Side chains at the interface of a minibinder and a hydrolase

Our target is a haloacid dehalogenase-like hydrolase from Nocardioides: MSGPATVLFDLDGVLTSRDTFATLVSRRLTRAPWRLALALPALPLMALTGYRPQWRGPVSRYLVRVALLGSDLDGARDEARRLGREFARTPRWLRAAGLDAARDHLAAGDDVVVLTATEHTLARTLLDEVGLGRARLLASALTRAPGGVRMHPHNYGARKLDALRAAGAPRPWTVMYTDSWADRPTLAEVEQVVLVAPAPRLLERARKAWPGKVRAIG

Our starting design is a 70-residue minibinder with three helices: MSLLKKLFKRFLKFVTMLVNYNLGAYDYYEEYFNSNHPLTDEEKEEYYEHLGEKFKKAFKNFLEDLEEDE

Modelled complex:
Amino acid sequence: MSGPATVLFDLDGVLTSRDTFATLVSRRLTRAPWRLALALPALPLMALTGYRPQWRGPVSRYLVRVALLGSDLDGARDEARRLGREFARTPRWLRAAGLDAARDHLAAGDDVVVLTATEHTLARTLLDEVGLGRARLLASALTRAPGGVRMHPHNYGARKLDALRAAGAPRPWTVMYTDSWADRPTLAEVEQVVLVAPAPRLLERARKAWPGKVRAIG
Amino acid sequence: MSLLKKLFKRFLKFVTMLVNYNLGAYDYYEEYFNSNHPLTDEEKEEYYEHLGEKFKKAFKNFLEDLEEDE
């Protein structure tokens, strides 16, 4: 007889069809003329990040820095909250298959953990609005920093696995719902893998890595 | 709406697409390219496949946003 089931969900691409924090950043960059002006010199470099991947990190950090420059923490969190509500109220930005799965797990009494790189206030607000208020949330956070706020810690890839371990989420971890190979360190530790609307190559790769443990939904 | 306002709004949606693409692929880069060892050919393929999927997603969202203006 197994103990309580712990089920894991990514947020972006699983519960939403669009990246939530990236949306916050791009809105802040395009809705303030001075931020747009600071972002424009980075556009050629963004085009080169496919060709010169070493630039992706610095360009991303610059864009996030510009998006958060001049912000106070409470104001940034208020905007994140408003965006979370907007996502929840925009059905085309949500994935019904992922949301239904998460709700079904909660109704079955499973421990649902949402494990995401996006910002905590944004994610918490979204989850509360879509009926997932009982899900645990492990996310990135905004903190005060010189000139505004920054995202720290950043909960991605192997750091998601570290966050899950630090939170003491009880084993076994029965299933993870994801759309990304970046979650493979965590996927290696779960009993079942569910890929949400996966590209054919992702599904093929996952089935090769974990025979008999992978299915797709969405 | 004037032609200039319409073109500027489309430009902002294009900027949005580029930002979303770059940030959507950034975290994958951190894991692959900040490691202390050379990537295998398979890892490089995984990375470029990931970039392709992120671009495809960003471009699809861009087209949907353009359709909403019509």

The binder's first helix lies against a largely nonpolar stretch of the target that includes L36, L40, L43 and M46. Its second reaches target P53, R61, Y156 and W181, and its third offers acidic side chains to target R18, R92, R201 and R205. All structures and binding effects here are computed, and experiments would be needed to confirm them. Each design is made from, and compared with, the best so far, which we call the template.

Could I trouble you to judge whether N22->E, E31->Q and Y32->F make a better or a worse binder? Neither; predicted binding stays comparable. E22 trades the hydrogen bond to target R56 for a salt bridge and keeps one to target S60, but loses that to target T49. Q31 settles against target Y156, while F32, lacking a hydroxyl, gives up the hydrogen bond to target R184. Gains and losses may cancel, and the template stands.

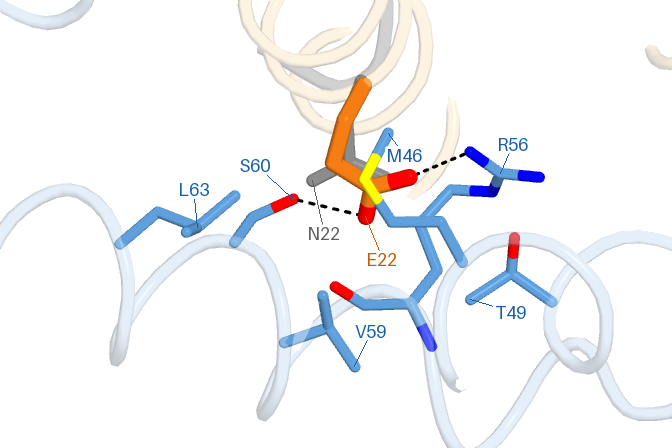
N22->E near target T49, R56 and S60, with the old side chain gray, the new one orange and target residues blue. Only one of the repeated predictions is pictured each time, with dashes for its possible hydrogen bonds; only those that persist from model to model count as bonds in the text.

If I may ask, do N20->H, E31->L and E49->D reduce the binder's hold? No, the modelled hold becomes firmer. H20 keeps the hydrogen bond to target S26, adds one to the backbone of target A22 and touches target T23. L31 replaces a loosely engaged charge with nonpolar contact at target A182 and P185, and D49 preserves the salt bridges to target R201 and R205. We cannot divide the credit, but all three substitutions enter the template.

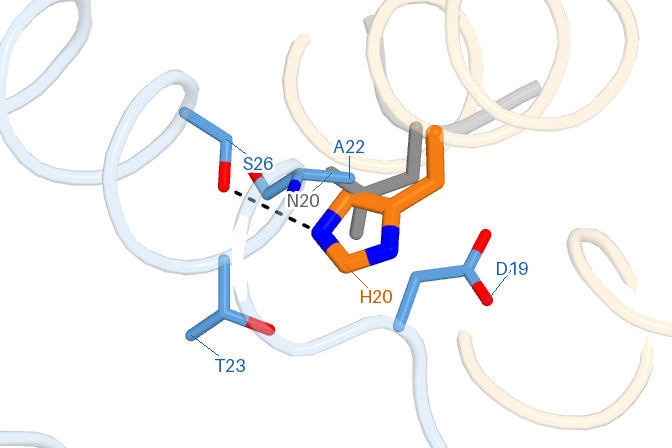
N20->H beside target A22, T23 and S26.

True or false: Y28->W, F33->L and N61->L would boost affinity. False; predicted affinity goes down. W28 still rests against target W181 and A182 but loses the tyrosine's hydrogen bonds to target S180 and the W181 backbone. The smaller L33 hardly reaches target P53, and the backbone hydrogen bond between binder position 61 and target R18 disappears. Any of these could contribute, and we keep the template.

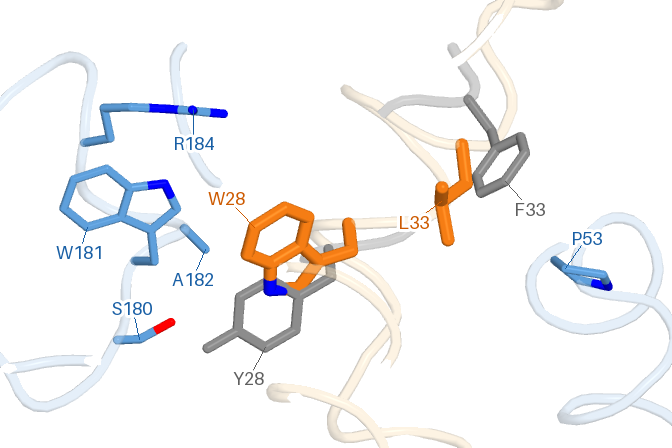
Y28->W and F33->L with target P53, S180, W181 and A182.

Would you expect a better or a worse binder from N22->E, E53->D and E68->L? Neither; the prediction is comparable. E22 again pairs with target R56. The shorter D53 slips away from target A199, and L68 swaps a salt bridge with target R92 for simple contact. Salt bridges gained elsewhere may compensate, and the template is unchanged.

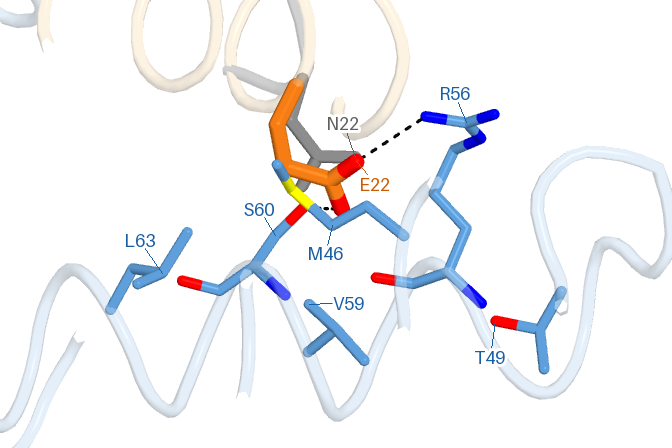
N22->E among target M46, R56 and S60.

Does N61->Q loosen the hold on the target? No, the computed hold is essentially unaffected. Glutamine offers the same amide on a longer arm and still lies against target R18. The backbone hydrogen bond to that arginine goes, as does its salt bridge with binder E64, apparently at little cost. We retain N61.

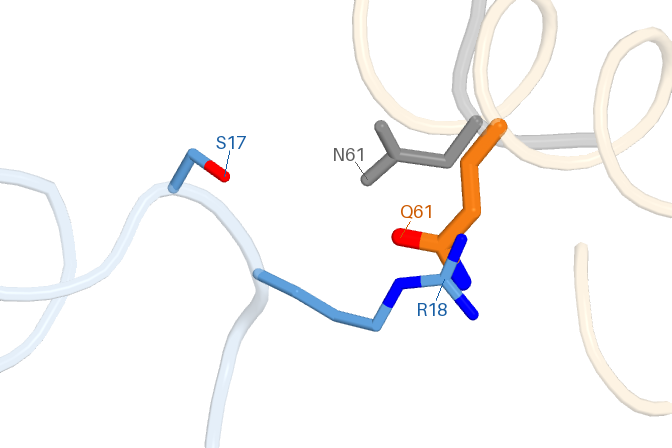
N61->Q next to target S17 and R18.

True or false: Y26->G would raise affinity. True, predicted affinity goes up. The tyrosine touched target G57, S60 and Y156 and hydrogen-bonded to target R61, whereas glycine only grazes target R56 and G57. Meanwhile binder D27 gains a hydrogen bond to target H154, and binder Y28 moves from target S180 and W181 to Y156 and R184. Glycine usually destabilizes a helix, but removing the ring may let this one seat better. G26 joins the template.

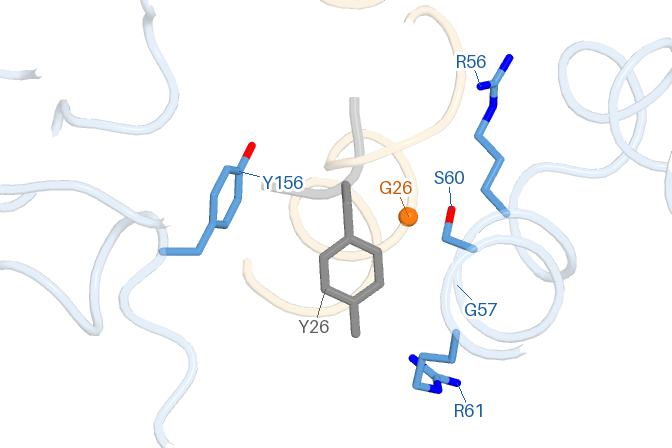
Y26->G with target R56, G57, S60, R61 and Y156.

How would you rate the binder with D27->F, Y29->N and H50->S, better or worse? Neither; it is predicted to stay comparable. F27 lies against target H154 and Y156, replacing a hydrogen bond with ring contact. N29 makes the opposite trade, giving up ring contact with target P53 and Q54 to hydrogen-bond to the P53 backbone. Binder position 50, only faintly engaged before, loses touch. The template stays.

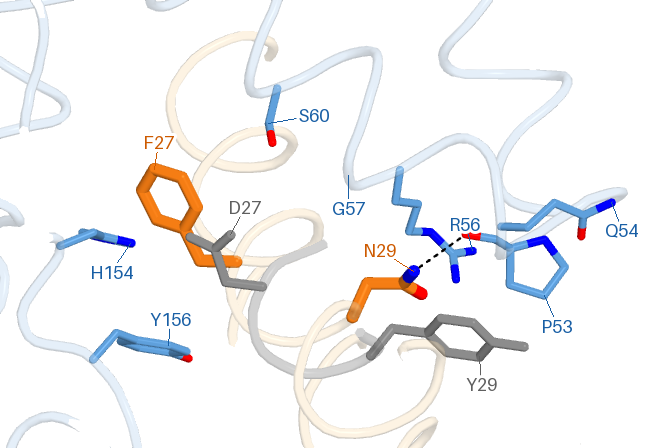
D27->F and Y29->N near target P53, Q54, H154 and Y156.

May I ask whether T16->S, L23->Y and D27->L reduce the hold? Yes, the modelled hold is reduced. S16 gains a hydrogen bond to target S26, but binder H20 loses its bonds to that serine and the target A22 backbone. The bulkier Y23 touches target F21 instead of V25, and L27 cannot hydrogen-bond to target H154. The previous design tolerated that last loss, so disturbance around H20 may matter more. None is carried forward.

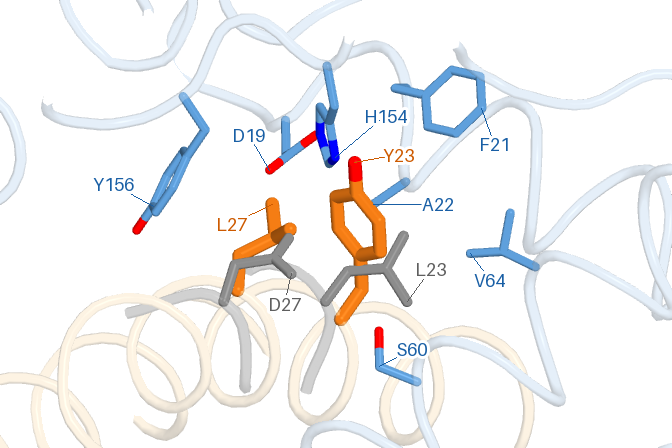
L23->Y and D27->L with target F21, A22, V64, H154 and Y156.

True or false: N61->Q would boost affinity now that the template carries G26. False; computed affinity stays level. Both amides lean on target R18 and no other contact changes, so the extra length seems to offer nothing. N61 remains.

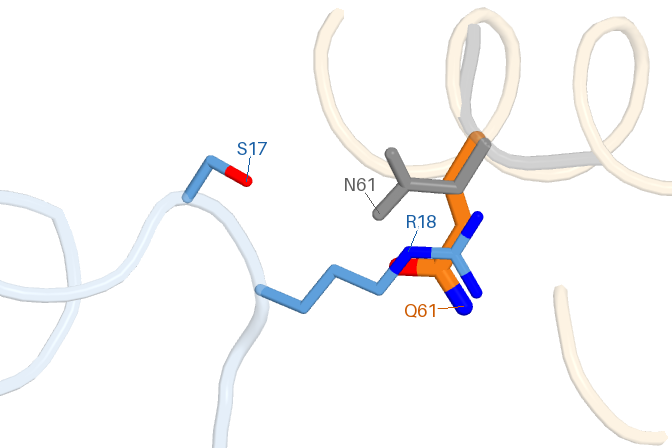
N61->Q alongside target S17 and R18.

Do G26->A, E30->R and E46->I give us a better or a worse binder? A worse one, by prediction. A26 now touches target R56. R30 puts a positive charge beside target R61, where glutamate made a salt bridge. I46 keeps contact with target W181 and R205 but forfeits the hydrogen bond to W181 and the salt bridge to target R184. Poorer charge matching is a plausible cause, and we keep the template.

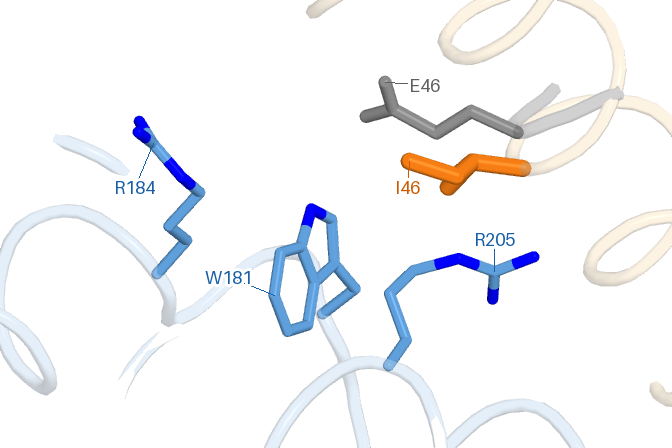
E46->I among target W181, R184 and R205.

Is the hold weakened by V15->R, G26->A and E53->K? Yes, the predicted hold is greatly reduced. Valine fitted against target T30 and L43; R15 hydrogen-bonds to T30 but brings a charge among target L29, L36 and L43. A26 again meets target R56, and K53 gains a salt bridge to target D179. Placing a charge among leucines is the likeliest cost, though it is not tested alone. The template stands.

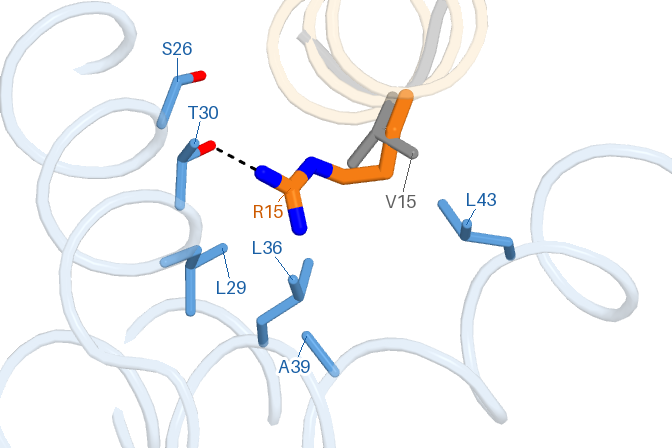
V15->R near target L29, T30, L36 and L43.

True or false: V15->T, V19->G and Y21->M would increase affinity. False; predicted affinity falls sharply. The more polar T15 keeps target L43 but loses T30, and G19 has no side chain to meet target V25 and S26. M21 loses the tyrosine's faint touch on target R56. The binder also shifts its pose, suggesting that the valines help seat the first helix. We keep the template.

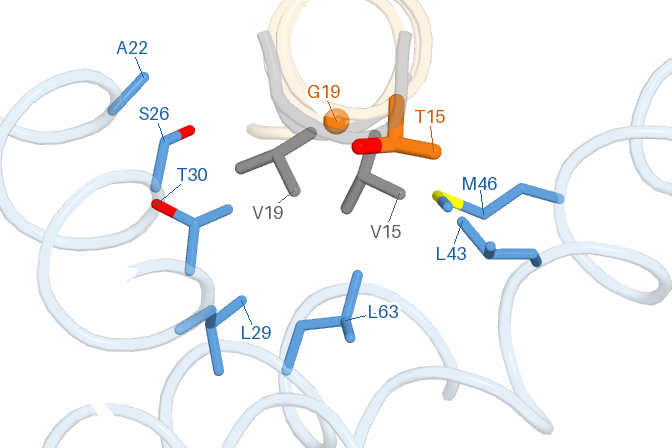
V19->G and V15->T with target S26, T30, L43 and M46.

Could you assess N22->D, Y32->L and D65->E: a better binder or a worse one? A far worse one, as modelled. D22 forms a salt bridge with target R56, much as glutamate did, and E65 keeps the one to target R18. But L32 loses all the tyrosine's contacts, with target A158, A182, R184 and P185, and binder H20 loses its hydrogen bonds. Phenylalanine at 32 was tolerated when that position made fewer contacts, so the ring, or its newer interactions, may be what is missed. The template is unchanged.

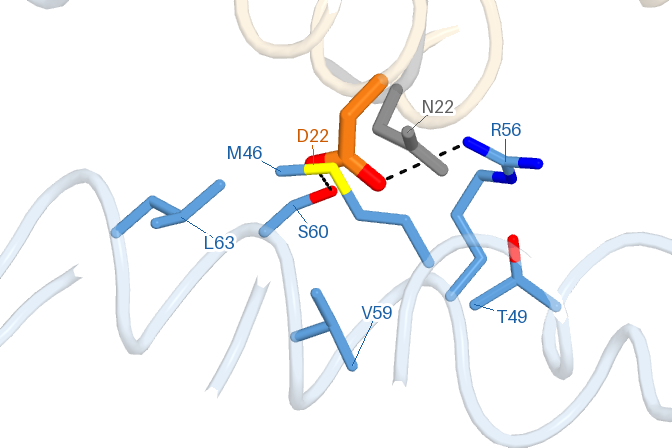
N22->D beside target M46, R56, S60 and L63.

Would E46->I, E53->R and E68->H reduce the hold? Yes, the computed hold is weaker. I46 retains only target R205, losing W181 and R184. R53 touches target A199 as glutamate did, and H68 meets target R92 without the salt bridge. An earlier design tolerated losing that bridge, while both designs with I46 fare worse, which points toward E46 without isolating it. None is adopted.

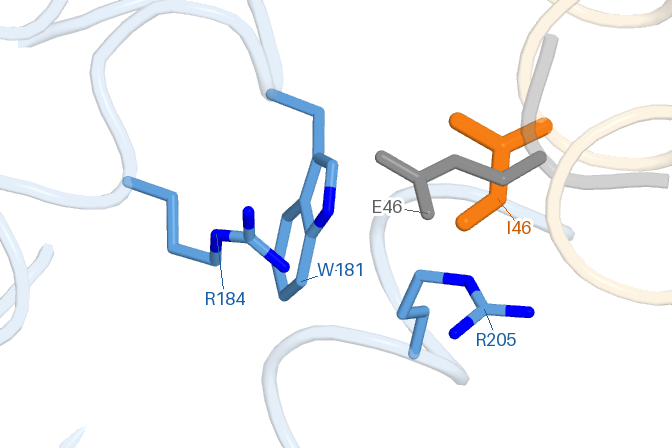
E46->I facing target W181, R184 and R205.

True or false: Y28->F would boost affinity. False; predicted affinity goes down. Without the hydroxyl, the hydrogen bond to target R184 disappears, and the ring moves from target Y156 toward W181, although the backbone gains a hydrogen bond to Y156. This substitution stands alone, so the hydroxyl appears useful, consistent with the earlier setback involving tryptophan. Y28 stays.

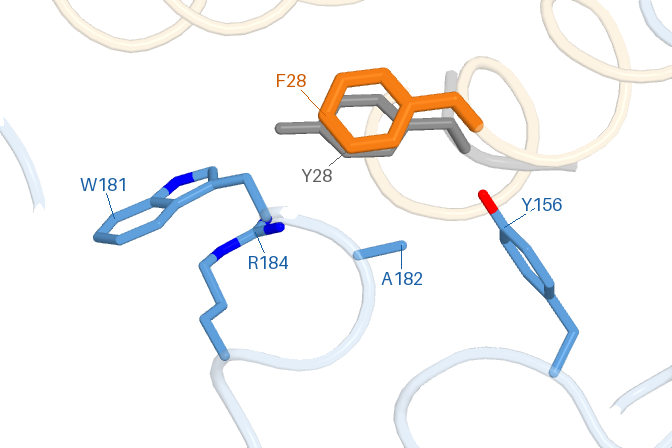
Y28->F among target Y156, W181, A182 and R184.

The best design overall carries N20->H, Y26->G, E31->L and E49->D, and is predicted to bind better than the start, with a confidently modelled interface: MSLLKKLFKRFLKFVTMLVHYNLGAGDYYELYFNSNHPLTDEEKEEYYDHLGEKFKKAFKNFLEDLEEDE

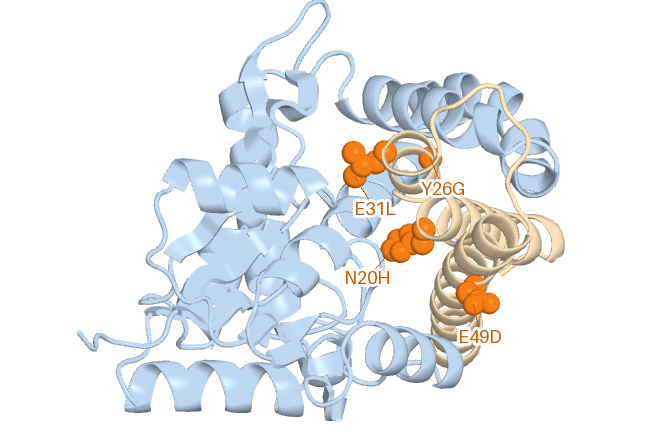
The whole final complex, with the target pale blue, the binder pale orange and side chains that differ from the start as orange spheres.

What, then, does this target want? On the binder's first helix, the predictions favor nonpolar side chains, notably V15 against target T30 and L43 and V19 against target V25 and S26. Nearby, they favor hydrogen bonding from H20 to target A22 and S26, and asparagine or glutamate at 22 facing target R56. On the second helix they favor glycine over tyrosine at 26, leucine at 31, and tyrosines at 28 and 32 near target R184. Acidic E30, E46 and D49 complement target R61, R184, R201 and R205, while binder position 61 accepts either amide.

The predictions argue against charge or lost bulk at the binder's valines, a positive charge facing target R61, and stripping the polar groups from binder Y28 or E46. Only the preferences at 26, 28 and 61 rest on single substitutions; the others are inferred from combinations.